User: The target is a DUF2141 domain-containing protein from Gallionellaceae.

Target sequence: MASILILLSQNCFADDSSGNLTIQVRGLLHERGQVIANLFREGDDVMQIEKAYLRTQGNISGNQTRLVFQNLKYGKYAVSVFHDGNGNGNLDHNLLSLPAEPLGFSNGFQLGLFSGLPSFEKLQFVFGPGADTIEITVK

Starting binder sequence: MREELRREARRAYRLLRELARKKGPSRRYDRLFYAIAYYYKGPGNLREKIRKIRKIIRVIKRLLAQ

Co-folded model of the target and the binder:
């Protein structure tokens, strides 16, 4: 009885399939506001920000910041990042401003009229024990 | 309303391509390209979407005039 309970307890607390994903953000032009990261799973439309699987934010130090998604299951993901310069959490104002605040995407994707819009396939990366940090440059 | 939204989105993309052709490529234009699609696909009723895309058109027109 006690041995079975110990094994069940160990299995219940063992979570070898999850870890912390770190997003290192570079290229920020100023320290005002915050940076928001949106995390998407396979099958998500990365253009529908409001439907992101997870969202986190962080303050800026220098021209960079570090964001973390805690206890994330290992697997394939896509990330978009935007600088929320006024701190209101609303991408609308950042997209319509002149000059607009920078955007960033995982897997080295860069926007362009000919490179097209981001998609999960273009942004995807594998998150795992040996691959728990990605770098995104906003532009 | 749905037809109007599509017309305004197509108009915005047409103007943005003209801007890039006239003034050369720019990160600002790339962000406007993203914004048109973002509002077109995003939440809200058709009237709200049209309003957002018209704001983008005004931004593009200002840049064309500079």
């Amino acid at each position: 009885m006690a041995s079975i309970l110990i094994l069940l307890s160990q299995n219940c607390f063992a979570d070898d399939s999850s870890g912390n994903l770190t997003i290192q953000v570079r290229g920020l032009l100023h320290e005002r506001g915050q940076v928001i990261a949106n995390l998407f799973r396979e099958g998500d439309d990365v253009m529908q920000i409001e439907k992101a699987y997870l969202r986190t934010q962080g303050n800026i130090s220098g021209n960079q910041t570090r964001l973390v998604f805690q206890n994330l299951k290992y697997g394939k993901y896509a990330v978009s990042v935007f600088h929320d310069g006024n701190g209101n959490g609303n991408l609308d104002h950042n997209l319509l401003s002149l000059p607009a605040e920078p955007l960033g995407f995982s897997n080295g994707f860069q926007l362009g009229l000919f490179s097209g819009l981001p998609s999960f396939e273009k942004l995807q990366f594998v998150f795992g024990p040996g691959a728990d940090t990605i770098e995104i440059t906003v532009k | 309303m749905r037809e109007e939204l599509r017309r305004e989105a197509r108009r915005a993309y047409r103007l943005l391509r003209e801007l890039a052709r006239k003034k050369g490529p720019s990160r600002r234009y790339d962000r406007l390209f993203y914004a048109i699609a973002y509002y077109y696909k995003g939440p809200g009723n058709l009237r709200e979407k049209i309003r957002k895309i018209r704001k983008i058109i005004r931004v593009i027109k200002r840049l064309l005039a500079q």

Reply: None of these binders has been made or assayed, so all structures and binding effects here are predictions.

User: What happens with F33L and Y38N?

Reply: This candidate is a poorer predicted binder than the starting design, which remains the parent. Binder F33 lies across the target loop at G112, L113, G116 and L117, while leucine reaches only L113 and L117. N38 hydrogen-bonds to the backbone of target M47 but gives up the tyrosine's contacts with I49, L91 and L95. Both edits shrink the nonpolar contact, which probably outweighs the new bond.

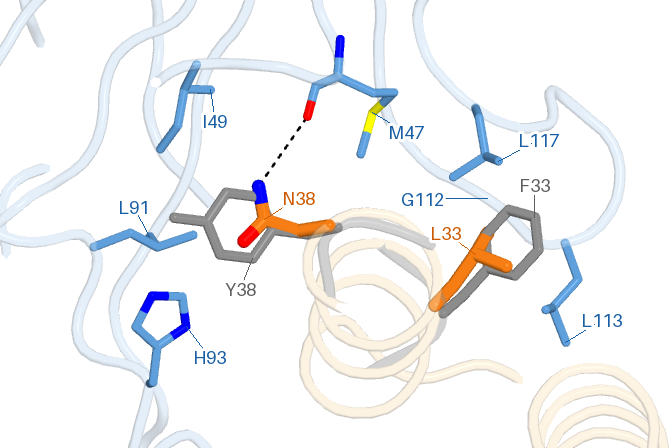
Y38N and F33L near target M47, I49, L91 and L117, with old side chains gray, new ones orange and target residues blue. Only one of the repeated predictions is pictured each time, with dashes for its possible hydrogen bonds; the text follows the consensus of the predictions, so the two can differ.

User: What about R31P with F33G?

Reply: The calculation strongly disfavors the pair, and finds no reliable binding arrangement. In the parent, R31 hydrogen-bonds to the backbone of target A100 and K139. Proline cannot donate those bonds and tends to distort helices, while glycine removes the ring at 33. Either could unsettle the binder's second helix, where both sit.

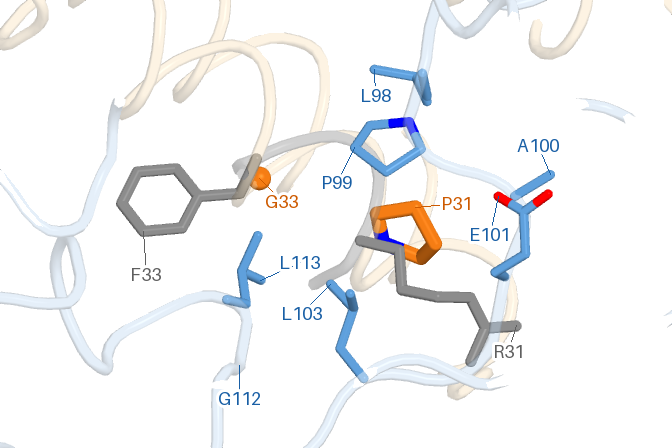
R31P and F33G near target A100, E101, G112 and L113.

User: And F33M with P43Q?

Reply: These edits give a better predicted binder, which becomes the parent. M33 trades target L113 for L111 and keeps G112, G116 and L117, so a flexible nonpolar chain may suit this loop. In the binder's own loop, Q43 still touches target E50 and adds a hydrogen bond to it through its backbone. Neither edit can be credited alone.

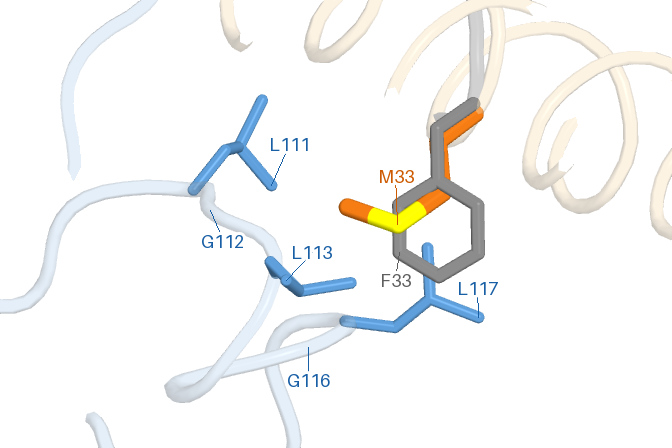
F33M beside target L111, G112, L113, G116 and L117.

User: How do Y34F and K41H fare?

Reply: They are disfavored by the calculation, so the parent stays. F34 keeps the tyrosine's target neighbors: M47, L95, L103, F105, L111 and P118. H41 gains a backbone hydrogen bond to target Q48 but loses the lysine's salt bridge with D45, plausibly because histidine is shorter and mostly neutral. Binder R31, Y39 and Q43 also lose hydrogen bonds, and the missing hydroxyl at 34 may matter too.

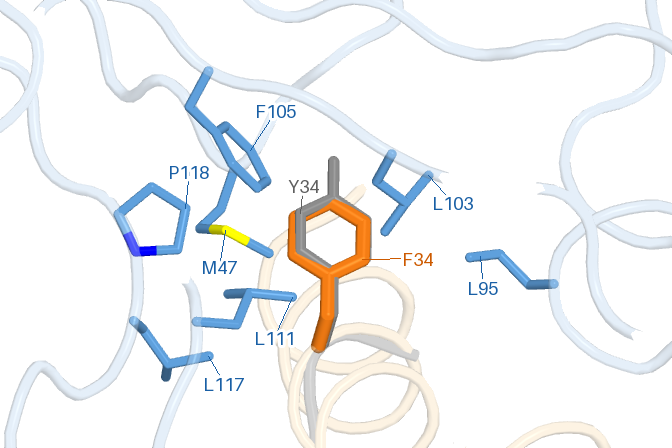
Y34F among target M47, L95, L103, F105, L111 and P118.

User: What does R31P do alongside Y38K?

Reply: The result is a much poorer predicted binder, with no dependable placement on the target. Proline again removes the arginine's hydrogen bonds to the target backbone. Lysine puts a charge where binder Y38 meets target I49, L91 and L95, a greasy patch that is unlikely to welcome it.

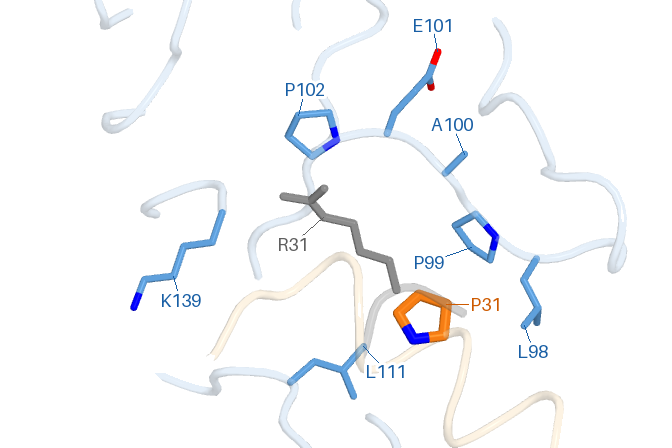
R31P near target L98, A100, E101 and K139.

User: What if the edits are Y34K and Y39E?

Reply: That candidate is heavily disfavored by the calculation, and its position on the target is uncertain. Binder Y34 occupies a hydrophobic pocket, where burying a lysine should be costly. Y39 hydrogen-bonds to target D92 and touches L96, and a glutamate there would probably repel the aspartate.

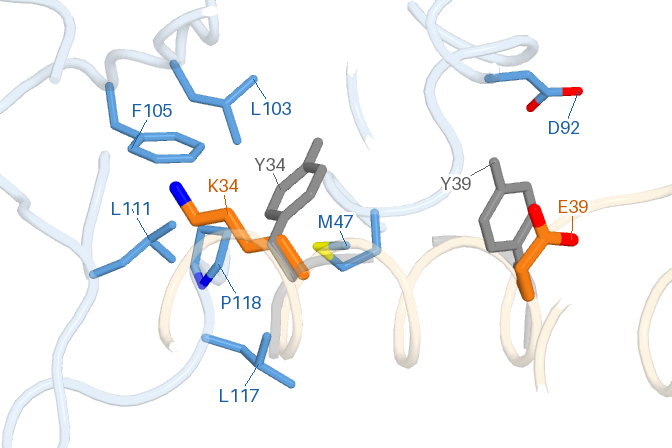
Y34K and Y39E, with the variant laid onto the parent's pose, near target M47, D92, F105 and L111.

User: How about R31P, M33G and A37G together?

Reply: Together they make a far poorer predicted binder. P31 still touches target A100, but the hydrogen bonds to A100 and K139 are gone. G33 only grazes target L117, where methionine covered much of the loop, and G37 weakens the alanine's contact with that same leucine. A proline and two glycines probably loosen the helix as well.

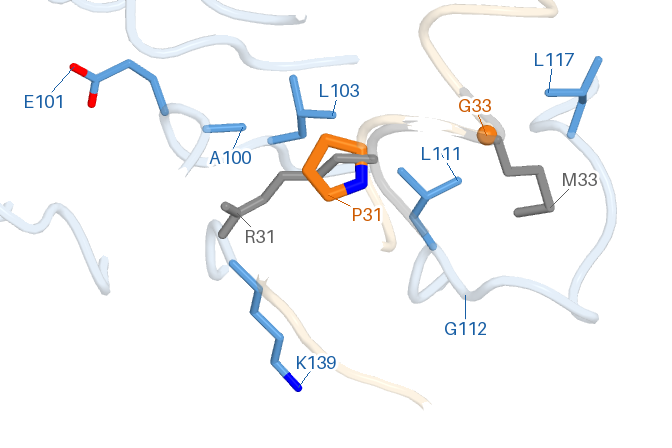
R31P and M33G near target A100, L111, G112, L117 and K139.

User: What comes of A35L and I56L?

Reply: The calculation favors this candidate, and it takes over as parent. Binder A35 touches only target L95, whereas leucine extends to D92 and L96 too. L56, in the third helix, keeps the isoleucine's contact with target L96. Fuller coverage of this short target helix is a likely benefit, despite binder R31 losing its bond to A100 and Y38 its contact with L95, but the two edits are not separated.

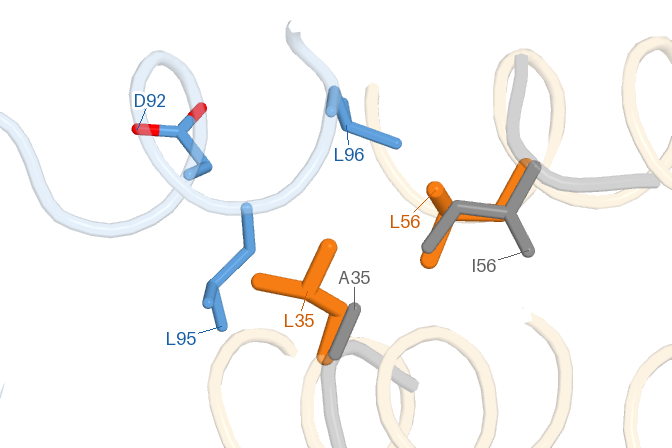
A35L and I56L beside target D92, L95 and L96.

User: What is the outcome for L35F and Y39W?

Reply: It is a poorer predicted binder than the parent. F35 touches target L91 instead of D92, L95 and L96. W39 barely reaches target D92 and loses the tyrosine's hydrogen bond to it. Binder R31 and Y34 also lose L95, suggesting that the bulkier rings disturb the fit around that helix.

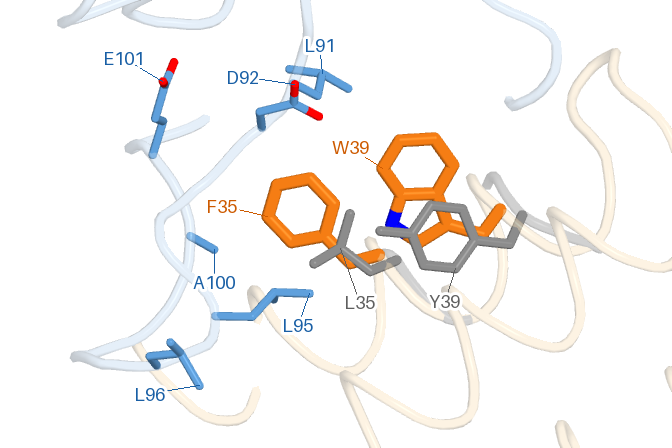
L35F and Y39W near target L91, D92, L95 and L96.

User: And L32V with L56A?

Reply: This pair is disfavored by the calculation. V32 picks up target L95, where the leucine only brushed L96. A56, however, loses target L96 and merely skims L95, and binder Y39 no longer hydrogen-bonds to D92. Alanine may be too short to support this side of the interface.

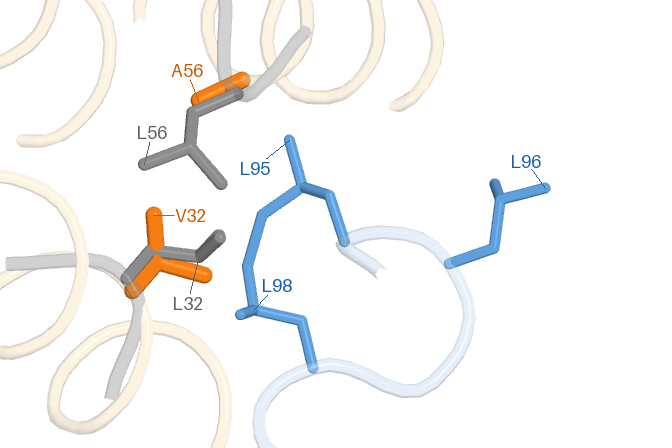
L32V and L56A near target L95, L96 and L98.

User: What do L16F, L35I and A37S do?

Reply: They yield a much poorer predicted binder. F16, in the first helix, loses a faint contact with target L113. I35 retains only L95 of the leucine's target partners, perhaps because it branches closer to the backbone. The more polar S37 keeps target L117 but drops M47, and binder D30 and M33 both lose L111. The loss is too widespread to assign to one edit.

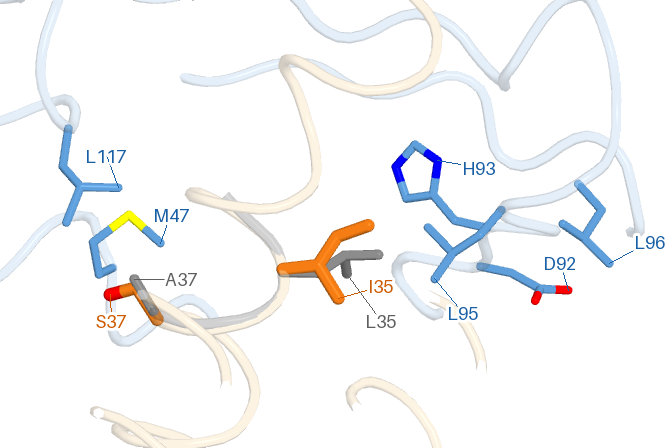
L35I and A37S near target M47, D92, L95, L96 and L117.

User: What about A9V, G42S and G44M?

Reply: This set is favored by the calculation and becomes the parent. Binder positions 9 and 44 have no lasting target contact before or after, and 42 only grazes target E50 either way, so their own contacts do not explain the gain. Elsewhere, binder K41 gains target Q48 and K52 forms a salt bridge with D92, while Y34 loses L91. Replacing two glycines might steady the binder's loop.

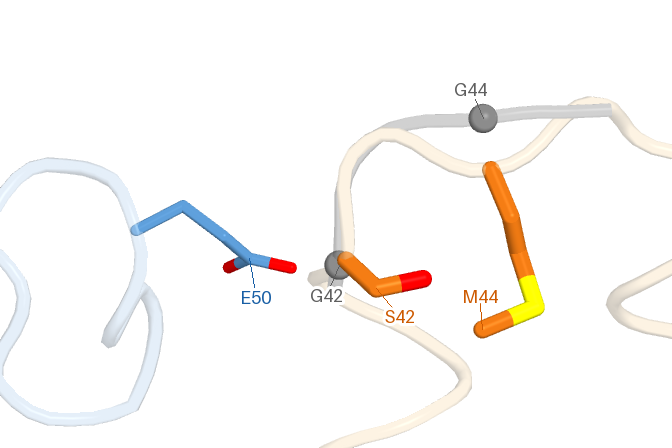
G42S and G44M near target E50.

User: How does A37M fare with K41H?

Reply: The calculation disfavors it by a wide margin. M37 touches the same target residues as alanine, M47 and L117, so the extra bulk finds no new partner and may crowd the site. H41 keeps target M47 and Q48 but loses the salt bridge with D45. Binder M33 also slips off G116.

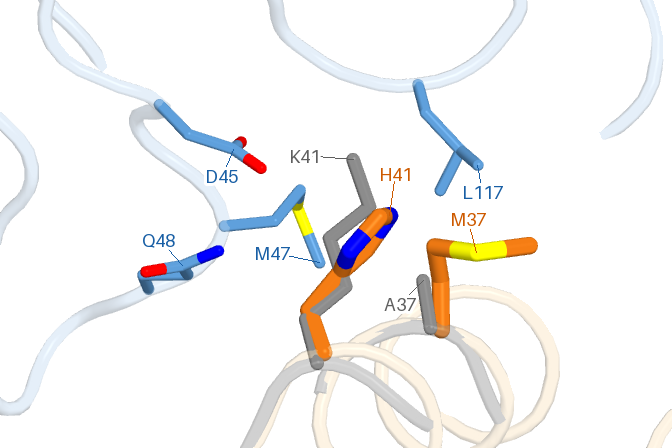
K41H and A37M near target D45, M47, Q48 and L117.

User: What happens with R27E and K41Y?

Reply: The candidate is a far poorer predicted binder. Binder R27 sits near the like-charged target K139, and glutamate removes that pairing while keeping contact, though no salt bridge appears. Y41 retains only target M47, losing D45 and Q48, and binder R31 and Y34 both lose L95. Any electrostatic relief at 27 seems too small to offset these losses.

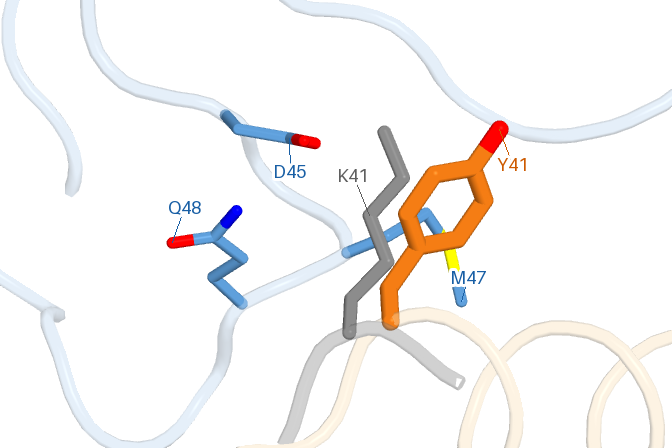
K41Y near target D45, M47 and Q48.

User: And Y34F, Y38E and K41N?

Reply: These are sharply disfavored by the calculation, which cannot place the binder with confidence. F34 is a mild change in the pocket, but E38 brings a charge to where tyrosine meets target I49 and L91. N41 lacks the charge that pairs lysine with target D45. The last two look more damaging, though that is an inference.

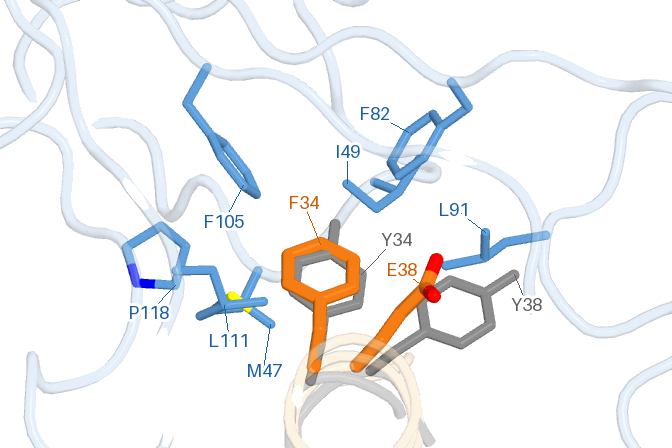
Y34F and Y38E near target M47, I49, L91, F105 and L111.

User: What about M33R, K52G and L56I?

Reply: A much poorer predicted binder results. R33 only skims target G112, L113 and L117, suggesting that a charged chain suits this nonpolar loop less than methionine does. G52 loses the salt bridge with target D92, although binder K55 forms one instead. I56 keeps just a faint contact with target L96, and binder K41 loses D45 and Q48.

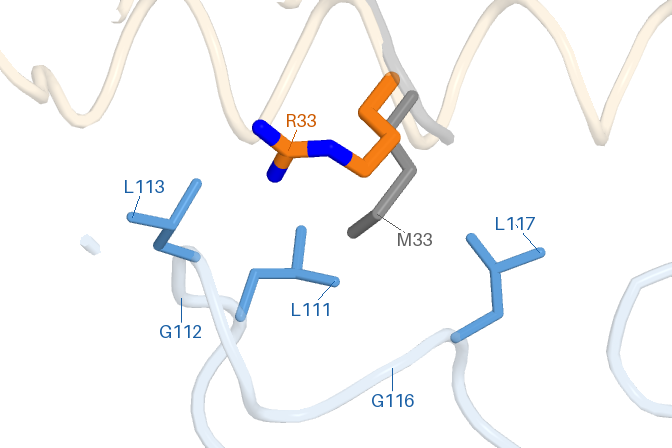
M33R beside target L111, G112, L113, G116 and L117.

User: How do L32A and Y34R fare?

Reply: The calculation strongly disfavors them and gives no trustworthy binding arrangement. Binder L32 hardly touches target L96, so alanine removes little direct contact. Arginine at 34 is the likelier cause, since it replaces the ring among target M47, L95, F105, L111 and P118 with a charged group.

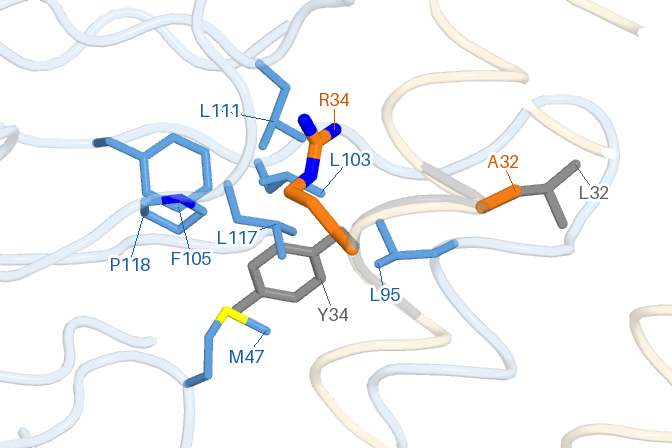
Y34R and L32A, with the variant laid onto the parent's pose, near target M47, L95, F105 and L111.

User: Which design is best overall, and what does this target want from a binder?

Reply: The best is the current parent, which carries A9V, F33M, A35L, G42S, P43Q, G44M and I56L. It is a far better predicted binder than the starting design, with a confidently modelled interface.

Final binder sequence: MREELRREVRRAYRLLRELARKKGPSRRYDRLMYLIAYYYKSQMNLREKIRKIRKLIRVIKRLLAQ

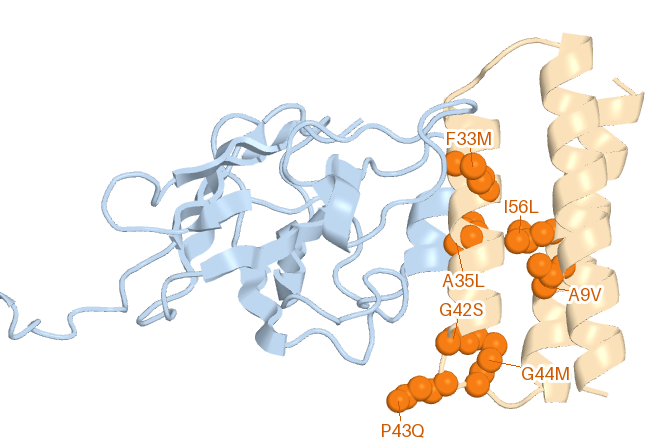
The final complex, with the target pale blue, the binder pale orange and side chains that differ from the start as orange spheres.

Most edits come in groups, so preferences at single positions are inferred. The predictions favor an intact second helix with a largely nonpolar face. Binder Y34 fills the pocket around target M47, F105 and L111, and Y38 covers I49 and L91. Methionine at 33 follows the target loop from L111 to L117, with a small alanine at 37 beside it. Leucines at 35 and 56 cover the target helix bearing L95 and L96.

Around that core, the predictions favor polar partners: binder K41 for target D45, Y39 and K52 for D92, and R31 for the backbone of K139. They disfavor candidates with proline or glycine in the second helix, charges at 33, 34 or 38, bulkier rings at 35 and 39, or loss of the lysine at 41.